Our starting design is a 125-residue nanobody, and its target is a PPOX class F420-dependent oxidoreductase from Chloroflexota.

The target: MSNQPAFQNLNGHQYMALTTYRRSGAGVPTAVWFAQEGDRLFIVTADGSGKVKRIRNNAGVHVAPSDARGRVLGAEAAGAARVLPPAEATHADACLTRKYGFQKRVFDLMGRLSRSKRVVLEVAPASSQ

The starting binder: QVQLVESGGGSVQAGGSLRLSCAASGTIRSLAVVGWFRQAPGKEREGVAALLINKGITYYADSVKGRFTVSLDNAKNTVYLQMNSLKPEDTALYYCAAIRKSEFQEPSDQQFHYWGQGTQVTVSA

Backbone model:
Amino acid sequence: MSNQPAFQNLNGHQYMALTTYRRSGAGVPTAVWFAQEGDRLFIVTADGSGKVKRIRNNAGVHVAPSDARGRVLGAEAAGAARVLPPAEATHADACLTRKYGFQKRVFDLMGRLSRSKRVVLEVAPASSQ
Amino acid sequence: QVQLVESGGGSVQAGGSLRLSCAASGTIRSLAVVGWFRQAPGKEREGVAALLINKGITYYADSVKGRFTVSLDNAKNTVYLQMNSLKPEDTALYYCAAIRKSEFQEPSDQQFHYWGQGTQVTVSA
């Protein structure tokens, strides 16, 4: 009964399916990169993406380990997502860089050349309800 | 569907040079990035260099910066890795890999989806 870290279902996995919800309640799964630190997950994504719009409307999410295309590989866990303000995004970005290495640095370089804006999301454990 | 084939590996003494080639089966302009990776025995595969195809912009790992150069020959549908001032620690199996052009919506679309079979580079002291 000790303090186990949240999201142990994701341990050792490269990708996860992040399910966000429409106002109707319909779930929309997307495959994302994630970095795990303590009880938190960090995700980088496009600011104008559907998942960001859905999270701003409804913070409830589910996460499951997946392959790169989003095929679920294991158990699902509930979480609460938020868009990080810039002051918090630097640390989260560093966690993502540590996990994805060279590929993340290529992604960052491509992002500097892109017109689309990027945001960082944080997923925390859902309450036990 | 893009197939990548590396060539140009071999054995060379320290201080020498080699040029690796990555030939693509489809149009190379259909790719967003071509990257070079290497894996030495007992080590994890690591990124070496990348070329952003449309902009001609390159990125290099610190360990090879100044010694390795990536270039593109559009007519031959080939990306080159020129390796100069080679050191024994550059000994590895070298792979080219690519990211397909897509409508740029998600970070997960920037995964290296295509991989070659690799070409061996051996640098003796």

Every structure here is a model, and every effect on binding is predicted from such models rather than measured. Residues are numbered sequentially along each chain, not by an antibody scheme.

The binder sits against a largely hydrophobic helical stretch of the target. Binder F37, A50 and Y59 gather around target F102, binder V33, L52 and F104 meet target M110, and binder K55 and I57 reach target L113. CDR3 also extends over the neighbouring strands, where binder E106 hydrogen-bonds to target T45 and forms a salt bridge with target K51. This is our first working design.

## Round 1: Y59→W

We begin with Y59→W in CDR2, and the result is predicted to be a far looser binder than the working design. The tyrosine rests against target F102 and R105. With tryptophan, the complex cannot be modelled reliably, so we can only suspect that the larger ring fits poorly. Tyrosine stays.

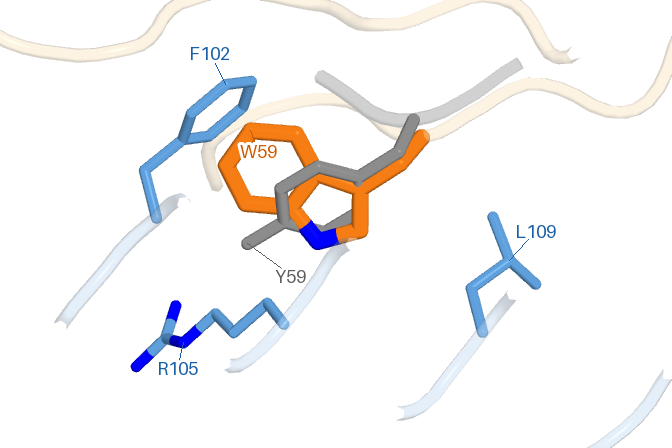
Y59→W beside target F102, R105 and L109, with the old side chain gray, the new one orange and target residues blue. Here and below, any dashes link polar atoms that lie close in one sampled model; some don't hold up in repeat predictions, and the text doesn't count them.

## Round 2: D109→Y

Versus the working design, D109→Y is predicted to bind better. This CDR3 aspartate has no lasting contact, and the tyrosine only grazes target F107, while binder P107 loses target V44. The contacts hardly explain the gain, though shedding a charge near a hydrophobic surface may help. We carry the substitution forward.

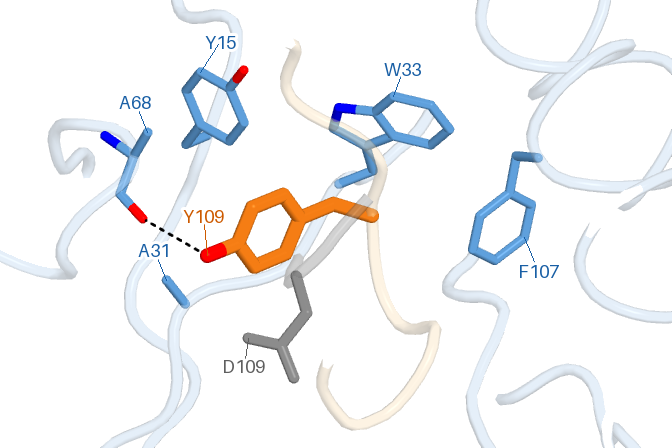
D109→Y near target Y15, W33, A68 and F107, with the old binder laid onto the new pose.

## Round 3: L52→N

Against the target, the L52→N variant performs worse in the prediction than the working design. The CDR2 leucine lies against target L109 and M110. Asparagine keeps the former and hydrogen-bonds to its backbone, but both it and binder V33 lose target M110. The hydrogen bond apparently cannot repay the lost nonpolar packing, and we keep leucine.

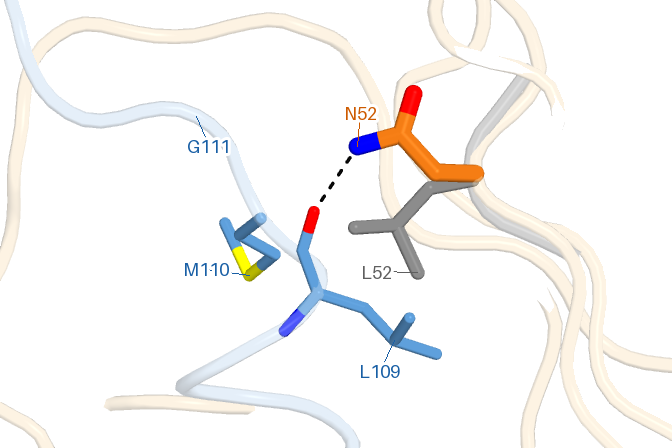
L52→N near target L109, M110 and G111, with the old binder laid onto the new pose.

## Round 4: Y109→V

Next to the working design, the Y109→V variant is expected to bind about equally well. Where tyrosine brushes target F107, valine nestles against target Y15, A31, V32 and W33; meanwhile, binder Q110 loses target M110. More contacts at one position need not improve the whole, and tyrosine remains.

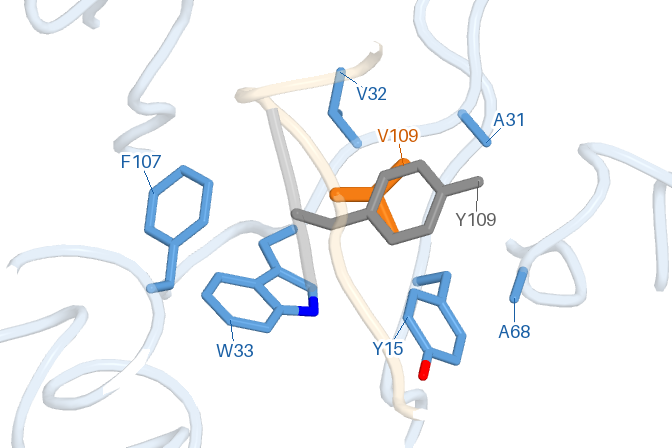
Y109→V among target Y15, A31, V32, W33, A68 and F107.

## Round 5: V33→F

Carrying V33→F, the nanobody is predicted to be a weaker binder than the working design. Either side chain at this CDR1 position touches target V106 and M110, but with phenylalanine, binder L52 loses target L109. The ring finds no new partner and may crowd its neighbours, so valine stays.

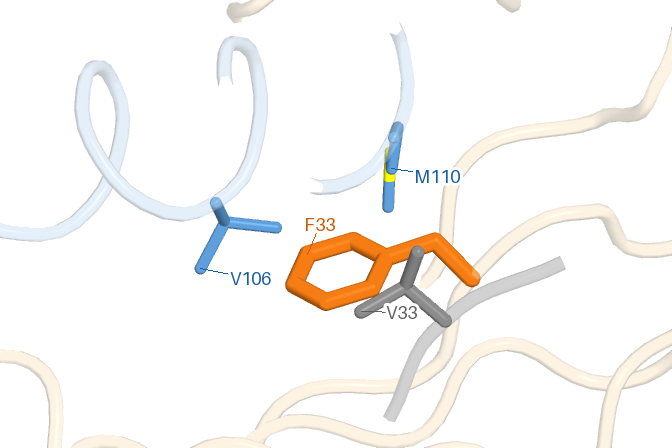
V33→F beside target V106 and M110.

## Round 6: F112→L

F112→L weakens predicted binding. This CDR3 phenylalanine initially touches target Q103, but by now has no stable contact, and leucine only skims target Q103 and F107. Elsewhere, binder Y59 gains target V106 and binder Q110 loses target M110. The cost may be indirect, perhaps through the loop's shape. We keep phenylalanine.

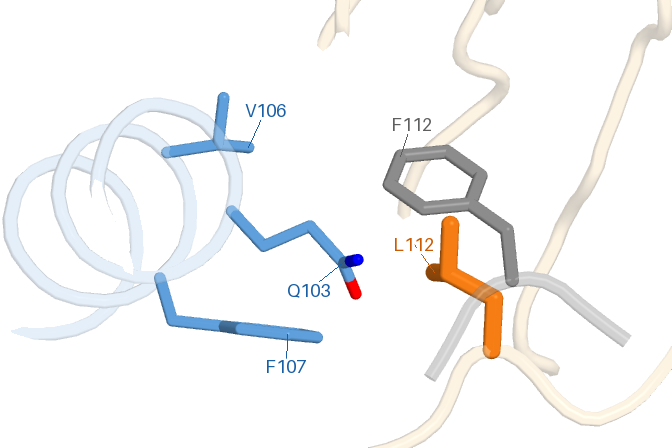
F112→L near target Q103, V106 and F107.

## Round 7: L52→R, S108→T, F112→E

Now we evaluate L52→R, S108→T and F112→E together, and the prediction is a far looser binder. Beforehand, binder L52 meets target L109 and M110, binder S108 grazes target A31 and V32, and binder F112 has no steady partner. The variant has no dependable placement to compare. Replacing two hydrophobic residues with charged ones is a plausible cause, but we cannot single out any substitution, and none is kept.

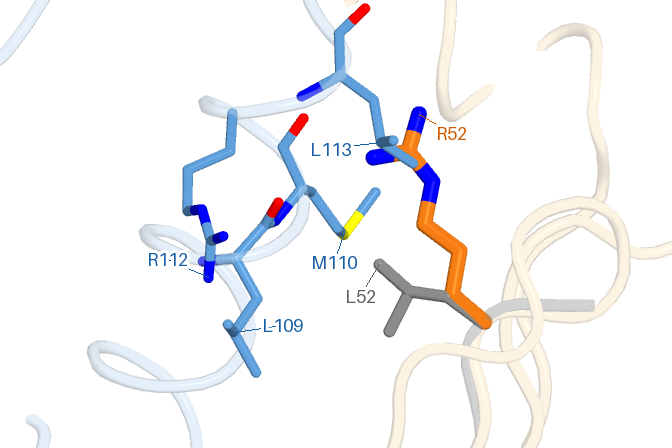
L52→R near target L109, M110, R112 and L113, with the variant laid onto the earlier design's pose.

## Round 8: K55→Y, S108→D, Q110→L

Compared with the working design, the combination of K55→Y, S108→D and Q110→L is predicted to bind better. In CDR2, tyrosine settles onto target L113, which lysine by now only brushes. In CDR3, aspartate replaces serine's faint contacts with packing against target V32, a backbone-to-backbone hydrogen bond with target W33, a hydrogen bond to target T45 and a salt bridge with target K51.

Leucine keeps glutamine's contact with target F107 and trades target M110 for W33, Q103 and V106, while binder Y109 gains target A68. Each change looks chemically suitable, with an acid facing a lysine and hydrophobic surfaces meeting, but the credit belongs to the set. All three go forward.

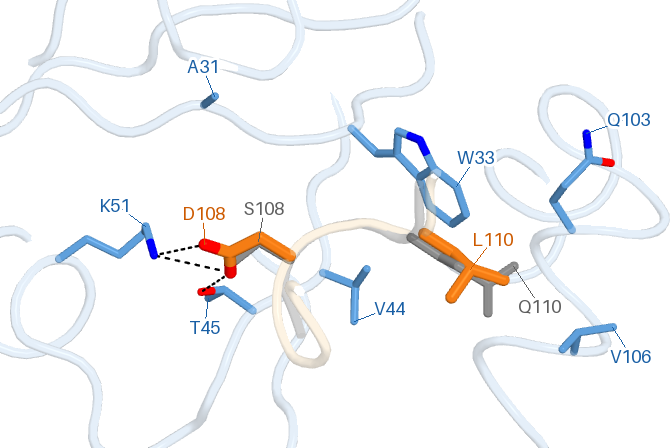
Q110→L and S108→D among target W33, T45, K51, Q103 and V106.

## Round 9: A50→F, P107→L, L110→W

The variant with A50→F, P107→L and L110→W performs far worse in the prediction than the working design. Binder position 50 keeps target F102 but exchanges target V106 for Q103, and binder position 107 moves from target A46 to F107. Tryptophan retains the partners of binder L110 and adds target M110.

Despite some further gains, binder F37, L52 and Y109 lose target F102, L109 and A68, respectively. Together, the larger side chains may disturb an already close fit. We drop all three.

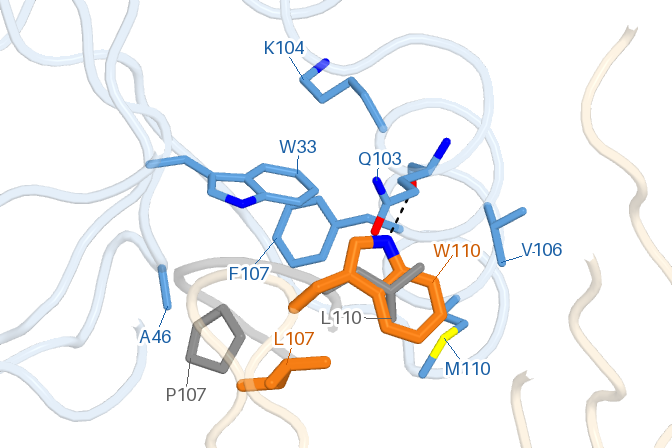
L110→W and P107→L among target W33, A46, Q103, V106, F107 and M110.

## Round 10: L110→A

Beside the working design, the L110→A variant is expected to bind worse. Leucine spans target W33, Q103, V106 and F107, whereas alanine reaches only the last. Here the position is tested alone, and the result suggests that filling this hydrophobic space matters. Leucine stays.

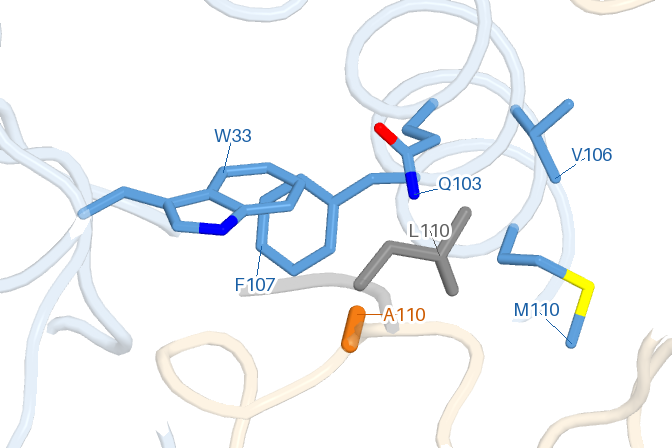
L110→A among target W33, Q103, V106, F107 and M110.

## Round 11: Y109→W

With Y109→W, we have a predicted weaker binder. Notice that the tyrosine's surroundings have changed since it arrived: it now lies against target Y15, A31, W33 and A68, and hydrogen-bonds to the backbone of target A68. Tryptophan gives all that up for a glancing contact with target F107, perhaps because it is too large for the site. We retain tyrosine.

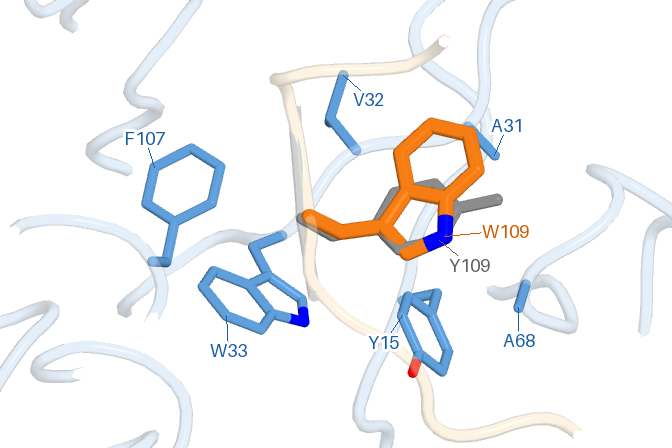
Y109→W near target Y15, A31, W33, A68 and F107.

## Round 12: Y109→E

Y109→E weakens modelled binding. Glutamate loses the tyrosine's packing and hydrogen bond, and scarcely reaches target F107. Taken with the original aspartate, this suggests that a negative charge suits the position poorly. The working design is unchanged.

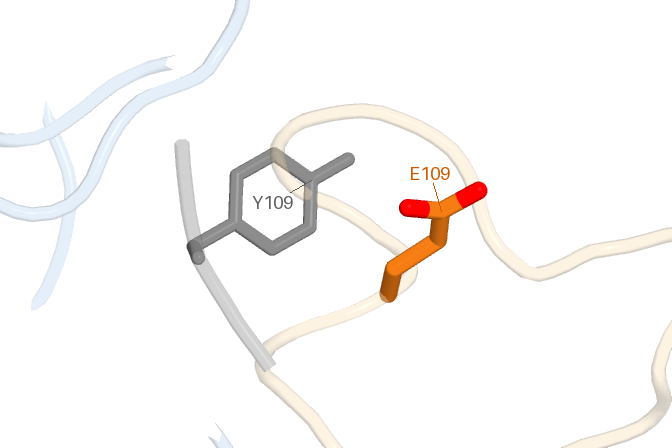
Y109→E, with the old binder laid onto the new pose and no target residue close enough to draw.

## Round 13: I57→K, E106→D, D108→R

Next come I57→K, E106→D and D108→R, and the resulting binder is predicted to be looser. Lysine preserves isoleucine's contact with target L113. Binder E106, which by now hydrogen-bonds to target S114 and S116 and pairs with target R118, becomes an aspartate that merely grazes target A31.

Arginine lies against target A31 and R69, without the links that binder D108 makes to target W33, T45 and K51. The binder shifts, and its Y109 leaves target Y15, A31 and W33. Charge reversal near target K51 is a reasonable suspect, though it is not tested alone. None is kept.

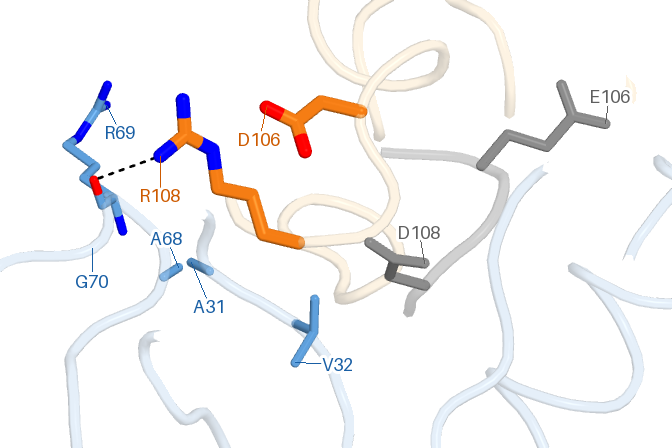
D108→R and E106→D near target A31, V32, A68 and R69, with the old binder laid onto the new pose.

## Round 14: L52→P

Relative to the working design, L52→P is computed to bind better. Proline holds on to target L109 and M110 and adds target L113, which binder I57 releases. Its compact ring preserves nonpolar packing and may also steady CDR2. Proline joins the working design.

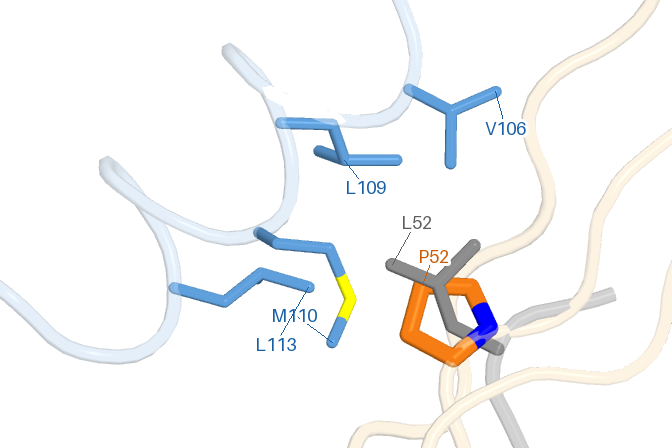
L52→P beside target V106, L109, M110 and L113.

## Round 15: Y55→R, Y109→H, L110→I

Against the target, the variant with Y55→R, Y109→H and L110→I is predicted to perform worse. Arginine still touches target L113 and adds a hydrogen bond to its backbone, and binder I57 regains that residue. Histidine keeps the hydrogen bond to target A68 but loses the packing there, while isoleucine has the same partners as leucine. These modest differences do not clearly explain the result, and we keep none of the three.

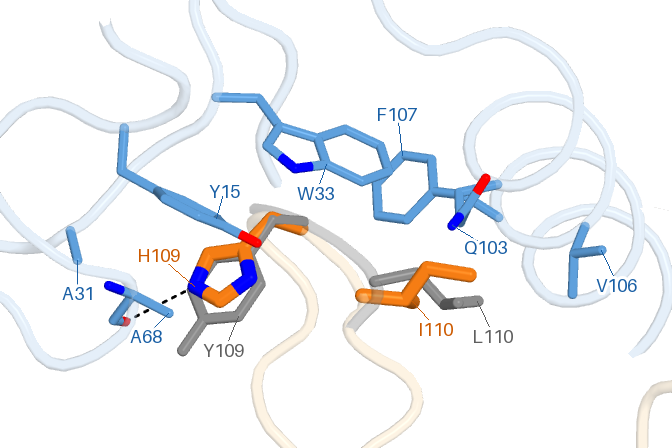
Y109→H and L110→I among target Y15, A31, W33, A68, Q103, V106 and F107.

## What this target wants

The best design overall comes from round 14. It carries L52→P, K55→Y, S108→D, D109→Y and Q110→L, has a confidently modelled interface, and is predicted to bind far better than the start.

Its sequence: QVQLVESGGGSVQAGGSLRLSCAASGTIRSLAVVGWFRQAPGKEREGVAALPINYGITYYADSVKGRFTVSLDNAKNTVYLQMNSLKPEDTALYYCAAIRKSEFQEPDYLQFHYWGQGTQVTVSA

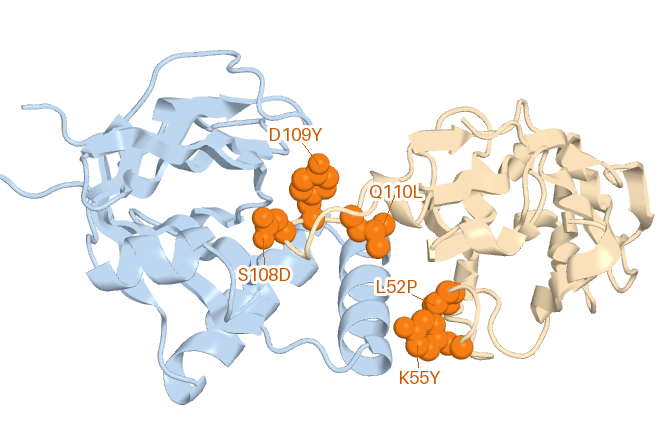
The whole final complex, with the target pale blue, the binder pale orange and side chains that differ from the start as orange spheres.

Along the target's helical face, from F102 to L113, the predictions favor well-fitted nonpolar packing. That means compact residues at binder positions 33 and 52, valine and proline here, with binder F37, A50 and Y59 around target F102. Binder Y55 covers target L113, although its own contribution is never isolated.

In CDR3, the favored design has an acid at binder position 108, facing target T45 and K51, also tested only in combination. Tyrosine at binder position 109 offers a ring for packing and a hydrogen bond to the backbone of target A68, though valine matches it in an earlier setting. Leucine at binder position 110 bridges target W33 and the helical face.

The predictions argue against extra bulk at binder positions 33 and 59, asparagine at 52, tryptophan or an acid at 109, and trimming 110 to alanine. They also favor keeping binder F112, a reminder that a residue can matter without steadily touching the target.